# Reading a minibinder's interface with a GNAT family acetyltransferase

An arginine on a strand of the target shows how much one side chain can do: with the starting binder it forms a salt bridge, shares a hydrogen bond and offers a surface to pack against. The target is a GNAT family acetyltransferase from Eubacteriales, and its partner is an 86-residue minibinder. All structures and binding effects described here come from computation, not experiment.

Target sequence: MKKIEIRKFSKVYDVRKLNINDVEMIYTFCKSNTQYYEYCGKDISTELIESDIKITPPGIPMEQKYYIGFFENNLLVAIMDLIDGYPDDNTAFIGFFMMNSQLQGTGIGSKIISEVLNYLKGKGFEMCRLGIDKDNPQSNHFWRKNGFKVVREVVQEEGTILIAERQL

Starting binder: MRLYLLGGLLVVRANPKLMSIKHYVPAAEVLVERYKKDPSPENSKMEVVDEDDDSDDGLVNVLVFEYNPKTNVVTVKSERVPRQAR

A model of the two together, with the target as the first chain:
Amino acid sequence: MKKIEIRKFSKVYDVRKLNINDVEMIYTFCKSNTQYYEYCGKDISTELIESDIKITPPGIPMEQKYYIGFFENNLLVAIMDLIDGYPDDNTAFIGFFMMNSQLQGTGIGSKIISEVLNYLKGKGFEMCRLGIDKDNPQSNHFWRKNGFKVVREVVQEEGTILIAERQL
Amino acid sequence: MRLYLLGGLLVVRANPKLMSIKHYVPAAEVLVERYKKDPSPENSKMEVVDEDDDSDDGLVNVLVFEYNPKTNVVTVKSERVPRQAR
């Protein structure tokens, strides 16, 4: 298990873990992103946020989960849910990434991802993996632009998830 | 938590997090890794019981995962099956 120092994820932003005391701030941040909710068709709730902060993949302890915020002064710029060592020790998994709605389309999200992935490469990670909702064009564009390639589809009655990865 | 019918193995499309597909992906990837280690027809399918299903009709929801190695696609469907007695 690699020792991750989240403060080194960004040269520009202050990075810290988010927890239950941040739920209202996270809610306001997510709620302002109306485009995402138009695609999802379901409202965000504080209960869902509380669940997301605590949930890990099977067999992964909370110590390997990094539910973090990127800040400029006191402004939340981005949220990331990162899992260290899933599905294997050399892979990092991104379970959630959202940019502040007022900062989308500015290149900031891509710069955050680039710096995080460079840090992870320096720690010996070989792969980053995530899933993309096939029907979300914004997510598809963002992750493909950032060098993620689809390697599998998971098809369900309600929709399809694209499993994507980037070699580090 | 109702968005996760089978211990976090579930439907992301209705999840307002947009990027909360981490609960879907684990089961599908477990199935694929198992098949790659031992390619046989039996290892191309996996059933996961809905542990949150508390119905008392003698049945339980099960998600059935099936991997097609030719297309590299996992399909997931829901079935009602007899509940195990013990």
């Amino acid at each position: 298990m690699k020792k991750i120092e989240i403060r080194k994820f960004s040269k520009v932003y202050d990075v810290r873990k988010l927890n239950i005391n941040d739920v209202e701030m996270i809610y306001t941040f997510c709620k302002s992103n109306t485009q995402y909710y138009e695609y999802c068709g379901k409202d965000i709730s504080t209960e869902l946020i509380e669940s997301d902060i605590k949930i890990t993949p099977p067999g992964i302890p909370m110590e390997q989960k990094y539910y973090i915020g990127f800040f400029e002064n006191n402004l939340l710029v981005a949220i990331m849910d990162l899992i260290d060592g899933y599905p294997d020790d050399n892979t990092a998994f991104i379970g959630f990434f959202m940019m502040n709605s007022q900062l989308q389309g500015t290149g900031i999200g891509s710069k955050i991802i680039s710096e995080v992935l460079n840090y992870l490469k320096g720690k010996g990670f070989e792969m980053c993996r995530l899933g993309i909702d096939k029907d979300n064009p914004q997510s598809n564009h963002f992750w493909r632009k950032n060098g993620f390639k689809v390697v599998r589809e998971v098809v369900q009655e309600e929709g399809t998830i694209l499993i994507a990865e980037r070699q580090l | 938590m109702r968005l996760y019918l089978l211990g976090g193995l579930l439907v992301v499309r209705a999840n307002p997090k947009l990027m909360s597909i981490k609960h879907y992906v684990p089961a599908a990837e477990v199935l694929v890794e198992r098949y790659k280690k031992d390619p046989s027809p039996e290892n191309s399918k996996m059933e996961v019981v809905d542990e949150d299903d508390d119905s008392d009709d003698g049945l339980v929801n099960v998600l059935v995962f099936e991997y097609n190695p030719k297309t590299n696609v996992v399909t997931v469907k829901s079935e009602r099956v007899p509940r195990q007695a013990r």

That arginine is target R152. In the binder's first helix, E29 pairs with it and with target R129, while K22 pairs with target D52. Binder strand 5 runs alongside target E153 to V155, joined by backbone hydrogen bonds. Each trial edits the running best, initially this design.

## Trial 1: N72Y+T75M

A note on N72Y+T75M: it greatly weakens predicted affinity for the target. Both positions lie on binder strand 5, where N72 hydrogen-bonds to target R152 and the backbone of target V151, and T75 only grazes target V155. The variant cannot be placed reliably, so its contacts are unknown. A bulky tyrosine may be unable to reproduce asparagine's short-reach hydrogen bonds, but this trial cannot separate the edits. Neither is kept.

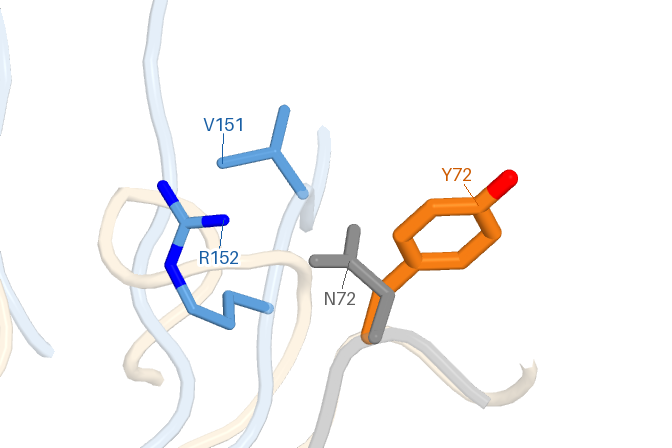
N72Y is laid onto the earlier pose beside target V151 and R152, with the old side chain gray, the new one orange and target residues blue. Throughout, dashed lines are the polar contacts of just the one model drawn; some don't hold up in repeat predictions, and the text doesn't count them.

## Trial 2: K22R

When K22R is introduced into the running best, predicted binding is essentially unchanged. The helix lysine forms a salt bridge with target D52, close to the like charge of target K65. In a shifted pose, arginine rests against target D52 and pairs with both it and target D81. Either positive side chain seems to suit this acidic patch, and the added salt bridge brings no clear benefit. The binder keeps K22.

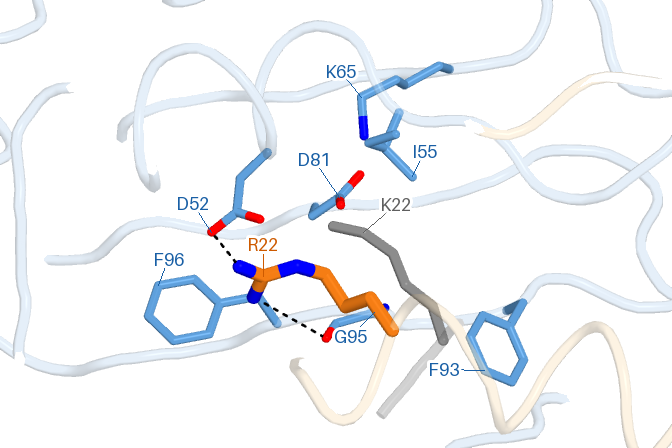
K22R is shown among target residues including D52, K65, D81 and F93.

## Trial 3: R13Q

Once R13Q is made, the modelled interaction stays about as strong as in the running best. On binder strand 2, R13 pairs with target D135 and hydrogen-bonds to the backbone of target E158; glutamine finds no lasting partner. As the pose shifts, binder E29 meets target I163, while binder P26 and V73 leave target P58 and E153, respectively. The arginine's bonds appear dispensable, but the edit is not adopted.

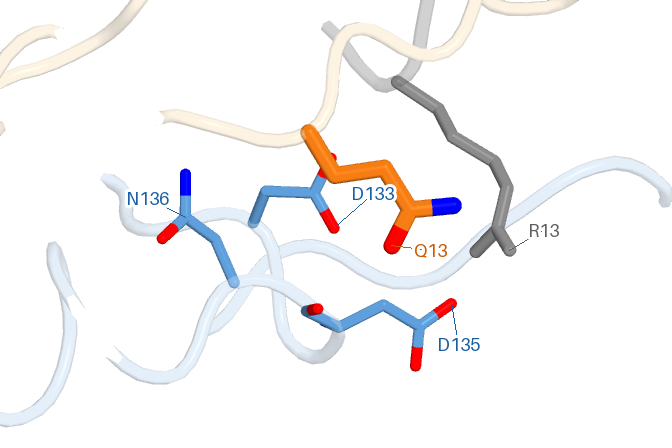
R13Q is shown near target D133, D135 and N136, with the old binder laid onto the new pose.

## Trial 4: L18V+I21L

The L18V+I21L variant's predicted affinity stays roughly level with the running best. Binder loop residue L18 has no stable contact, and valine there merely brushes target E158. In the helix, I21 rests on target I161, a contact that leucine loses despite being the same size. The pose shifts and binder R13 settles against target L48, perhaps offsetting that loss. Neither edit is carried forward.

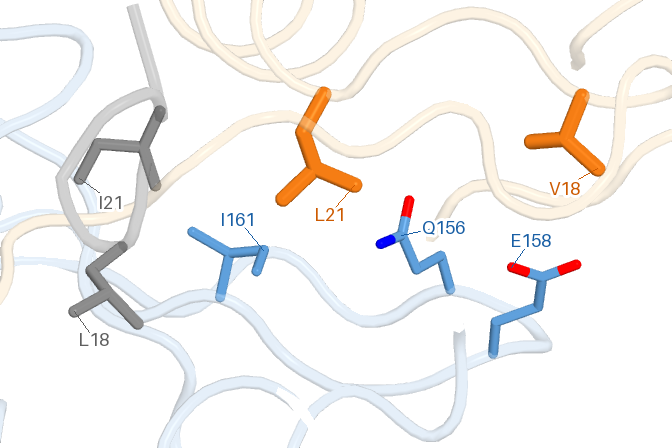
L18V+I21L is shown near target Q156, E158 and I161, with the old binder laid onto the new pose.

## Trial 5: L18F+T75M

The computed effect of L18F+T75M on binding is about neutral. Phenylalanine, like leucine, finds no consistent partner, while the longer methionine turns a glancing touch on target V155 into packing. In the shifted pose, binder R13 pairs with target D52 and binder E29 meets target I163. Because T75M is tolerated here, N72Y becomes the likelier cause of the loss in trial 1. The starting design remains the running best.

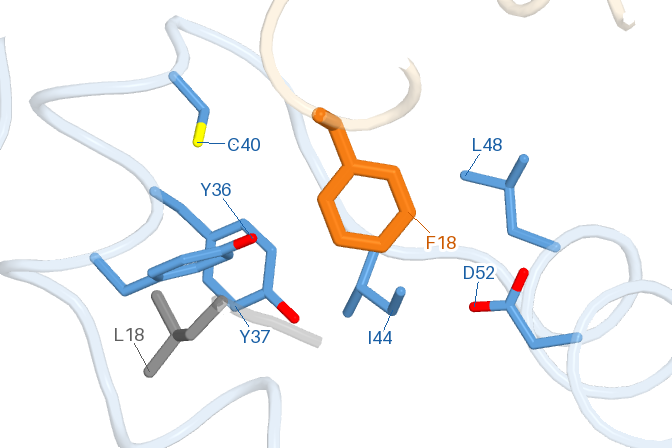
L18F is shown near target Y36, C40, L48 and D52, with the old binder laid onto the new pose.

## Trial 6: L18E

The binder is modified through L18E, and its expected affinity holds about steady. Neither side chain engages the target persistently, which may be why this loop position accepts a negative charge. The pose shifts, with the same changes elsewhere as in trial 3, suggesting that they reflect how the binder settles more than any particular substitution. The edit is set aside.

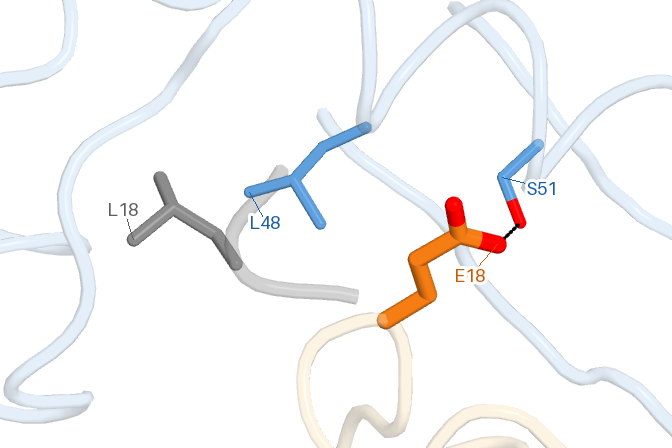
L18E is shown near target L48 and S51, with the old binder laid onto the new pose.

## Trial 7: V12D

A note on V12D: it leaves predicted affinity much as it is. This position on binder strand 2 makes no sustained target contact before or after, although the pose shifts. Aspartate generally suits a strand less well than valine, so a neutral binding prediction need not mean that the fold is equally stable. V12 stays.

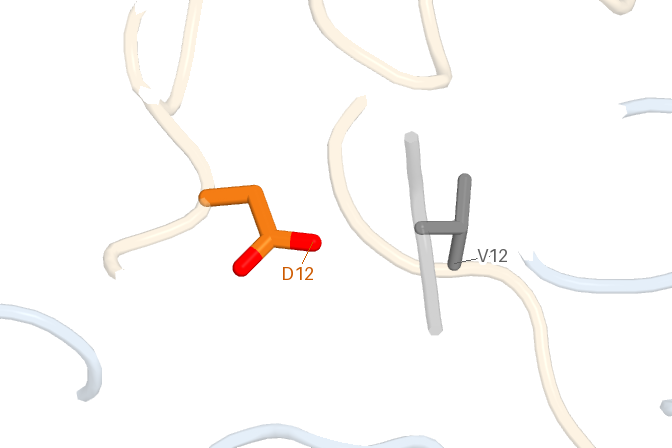
V12D is shown with the old binder laid onto the new pose and no target residue close enough to draw.

## Trial 8: L18N

When L18N is introduced into the running best, predicted binding improves. Neither leucine nor asparagine holds a target contact, so local contacts do not explain the gain. The binder does adopt a different pose. Asparagine can take backbone conformations that leucine disfavors, which might let the loop rearrange, though that is conjecture. L18N is carried forward, and its pose becomes the reference.

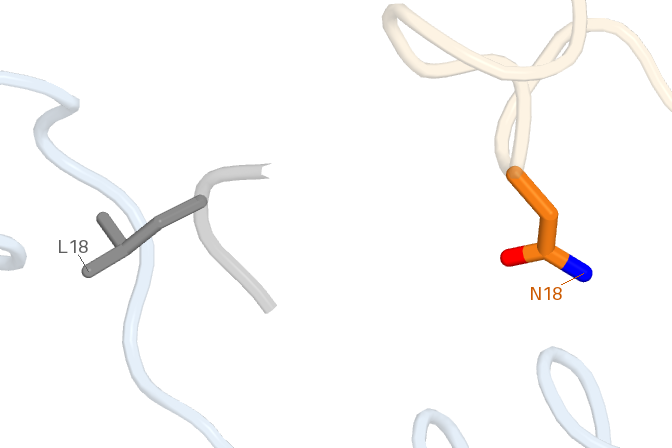
L18N is shown with the old binder laid onto the new pose and no target residue within drawing range.

## Trial 9: V25A

Once V25A is made, the modelled interaction with the target is strengthened. The helix valine packs against target F93 and I163, whereas alanine only skims these and target G131 and I161. Elsewhere, binder V12, A28 and V73 gain packing with target P58, V154 and V155, respectively, while binder K22 loses the salt bridge to target D81 that it has in the L18N design. A smaller side chain plausibly lets the surrounding surfaces fit together better. V25A joins the running best.

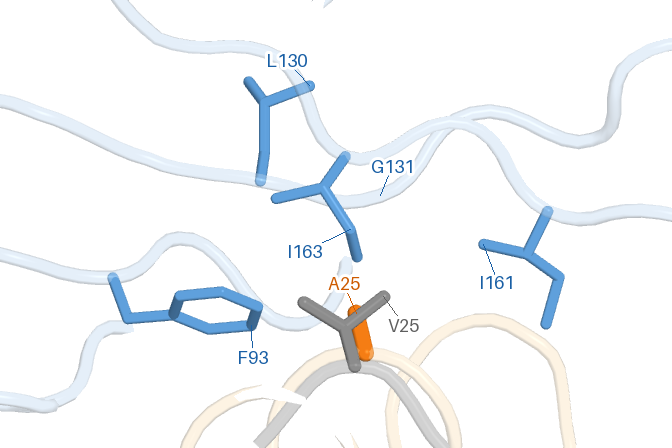
V25A is shown facing target F93, L130, G131, I161 and I163.

## Trial 10: M19D

The M19D variant's predicted affinity sinks far below the running best. The loop methionine lightly touches target K42; aspartate keeps no contact, and the binder takes a different pose. A nearby lysine evidently does not guarantee a salt bridge. Losing so faint a contact hardly explains the drop, and methionine may instead help shape the binder's loop. M19 is retained.

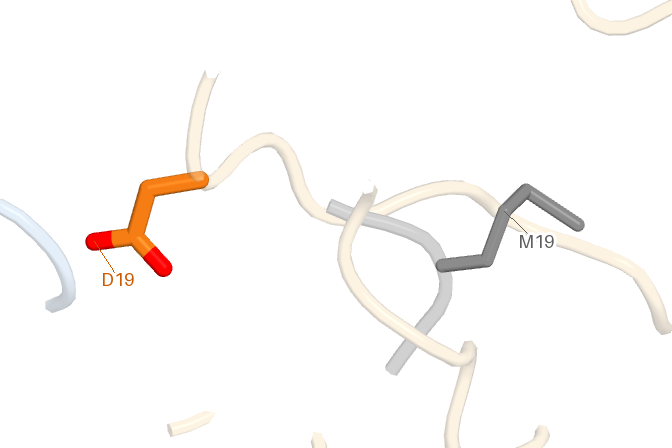
M19D is shown with the old binder laid onto the new pose and no target residue near enough to include.

## Trial 11: M19I+Y24N

The computed effect of M19I+Y24N on binding is strongly detrimental. Isoleucine loses the loop's light touch on target K42. In the helix, Y24 grazes target Q156 and I161, while its replacement hydrogen-bonds to Q156 in a different pose. Both trials that remove M19 fare badly, which fits a structural role for it, but losing the aromatic ring could also matter here. Both edits are dropped.

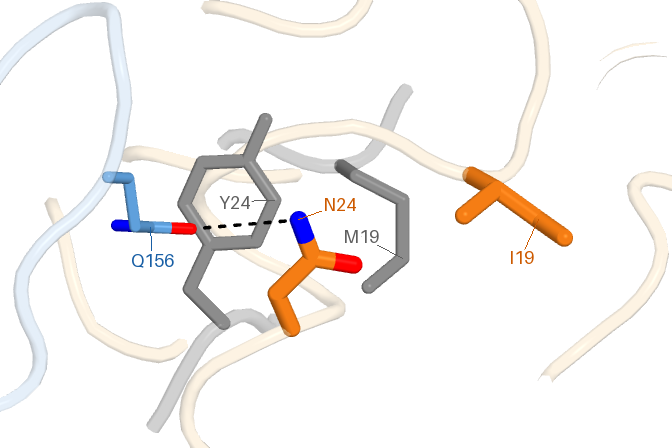
M19I+Y24N is shown with target Q156, the old binder laid onto the new pose.

## Trial 12: H23Y+V32K

The binder is modified through H23Y+V32K, and its expected affinity falls sharply. Beforehand, helix residues H23 and V32 lie against target I55 and R152, respectively. Afterward, the binder's placement is too uncertain to read contacts from. Tyrosine may crowd the histidine's space, and lysine would bring positive charge beside the target's arginine. Either or both could be responsible, and neither is kept.

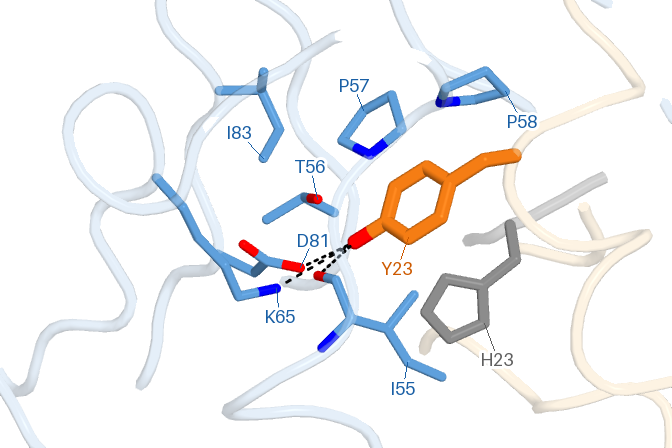
H23Y is shown near target I55, T56, P57, P58, K65, D81 and I83.

## Trial 13: P26W

A note on P26W: it improves predicted affinity for the target. The helix proline contacts target P57, Y86 and F93, with a backbone hydrogen bond to Y86. Tryptophan preserves all this and also reaches target I55, T56 and I83. Its broad ring system likely fills a mostly hydrophobic pocket that proline only partly occupies.

Binder M1 also gains a backbone hydrogen bond with target T56, and binder K22 recovers its bridge to target D81, albeit near positively charged target K65. Binder E29, V30 and V73 give up packing with target I163, Y86 and V155, respectively. P26W is carried forward.

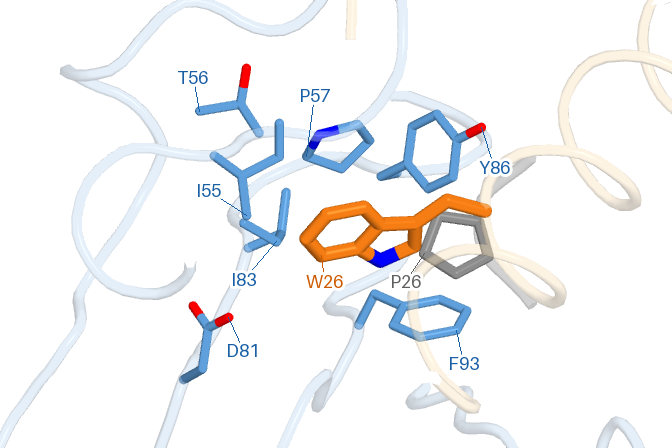
P26W is shown among target I55, T56, P57, D81, I83, Y86 and F93.

## Trial 14: L3V

When L3V is introduced into the running best, predicted binding is essentially unchanged. From binder strand 1, both side chains reach target P58, so this contact seems to accept either aliphatic shape. Binder N72 loses packing against target R152 at no evident cost. The running best keeps L3.

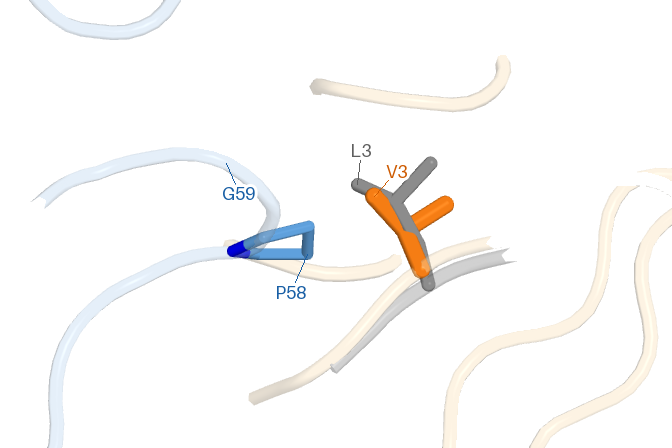
L3V is shown beside target P58 and G59.

## Trial 15: P16L+N18L

Once P16L+N18L is made, the modelled interaction is strengthened. Binder loop position 16 has no lasting target contact in either form. N18 by now rests on target L48, and the restored leucine covers both L48 and target E47. Between the edits, binder K17 gains a salt bridge to E47.

Leucine's return need not contradict trial 8, because the pose and other residues have since changed. Removing proline may free the loop, or leucine may pack better in this setting; no variant separates the two. Both edits are kept.

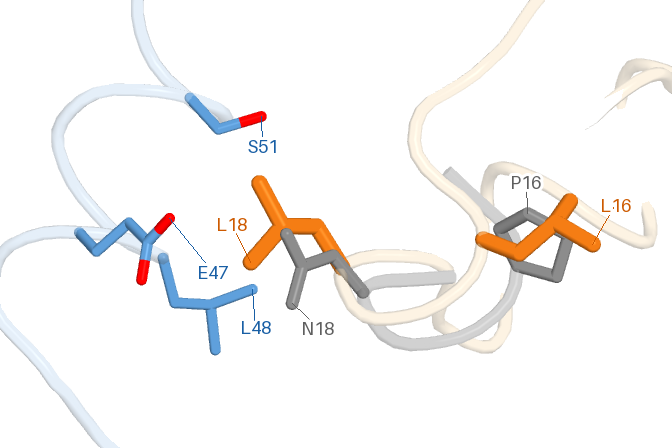
P16L+N18L is shown beside target E47, L48 and S51.

## The overall best design

The best design carries P16L+V25A+P26W relative to the start, with position 18 back to leucine. It is predicted to bind far better than the starting design, and its interface is modelled with confidence.

Final binder: MRLYLLGGLLVVRANLKLMSIKHYAWAAEVLVERYKKDPSPENSKMEVVDEDDDSDDGLVNVLVFEYNPKTNVVTVKSERVPRQAR

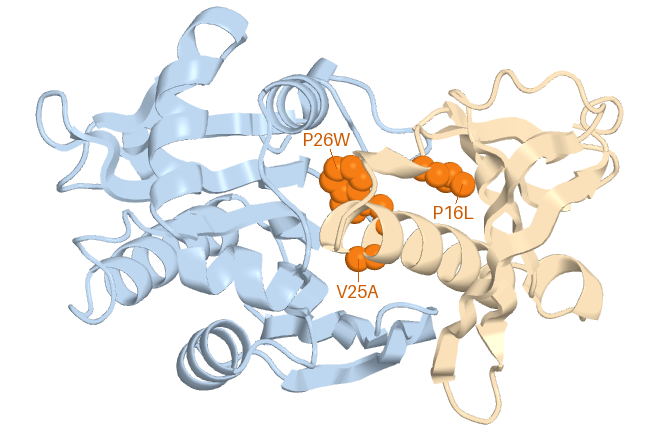
The whole final complex is shown with the target pale blue, the binder pale orange and side chains that differ from the start as orange spheres.

## What this target wants from a binder

The predictions favor a first helix with well-matched side-chain sizes: a large aromatic at binder position 26 for the pocket around target I55, P57, I83, Y86 and F93, and a small residue at 25, facing target F93 and I163. Complementary charges flank them, with lysine or arginine at binder 22 for target D52 and D81, and glutamate at 29 for target R129 and R152. Binder I21, Y24, A28 and V32 add packing. The roles of E29 and A28 rest on modelled contacts alone.

Around the helix, the favored design pairs the backbone of binder V74 and V76 with the target's E153 to V155 strand and keeps a compact hydrogen-bonding residue at 72. An aliphatic residue at binder 3 covers target P58. With leucine at 16, binder K17 and L18 engage the target's E47 and L48 patch, though the preference at 18 appears to depend on context.

The predictions argue against aspartate at binder 19 and against N72Y+T75M, M19I+Y24N and H23Y+V32K, where individual blame remains uncertain. They also favor judging the whole fit, since a new salt bridge or hydrogen bond does not by itself ensure stronger predicted binding.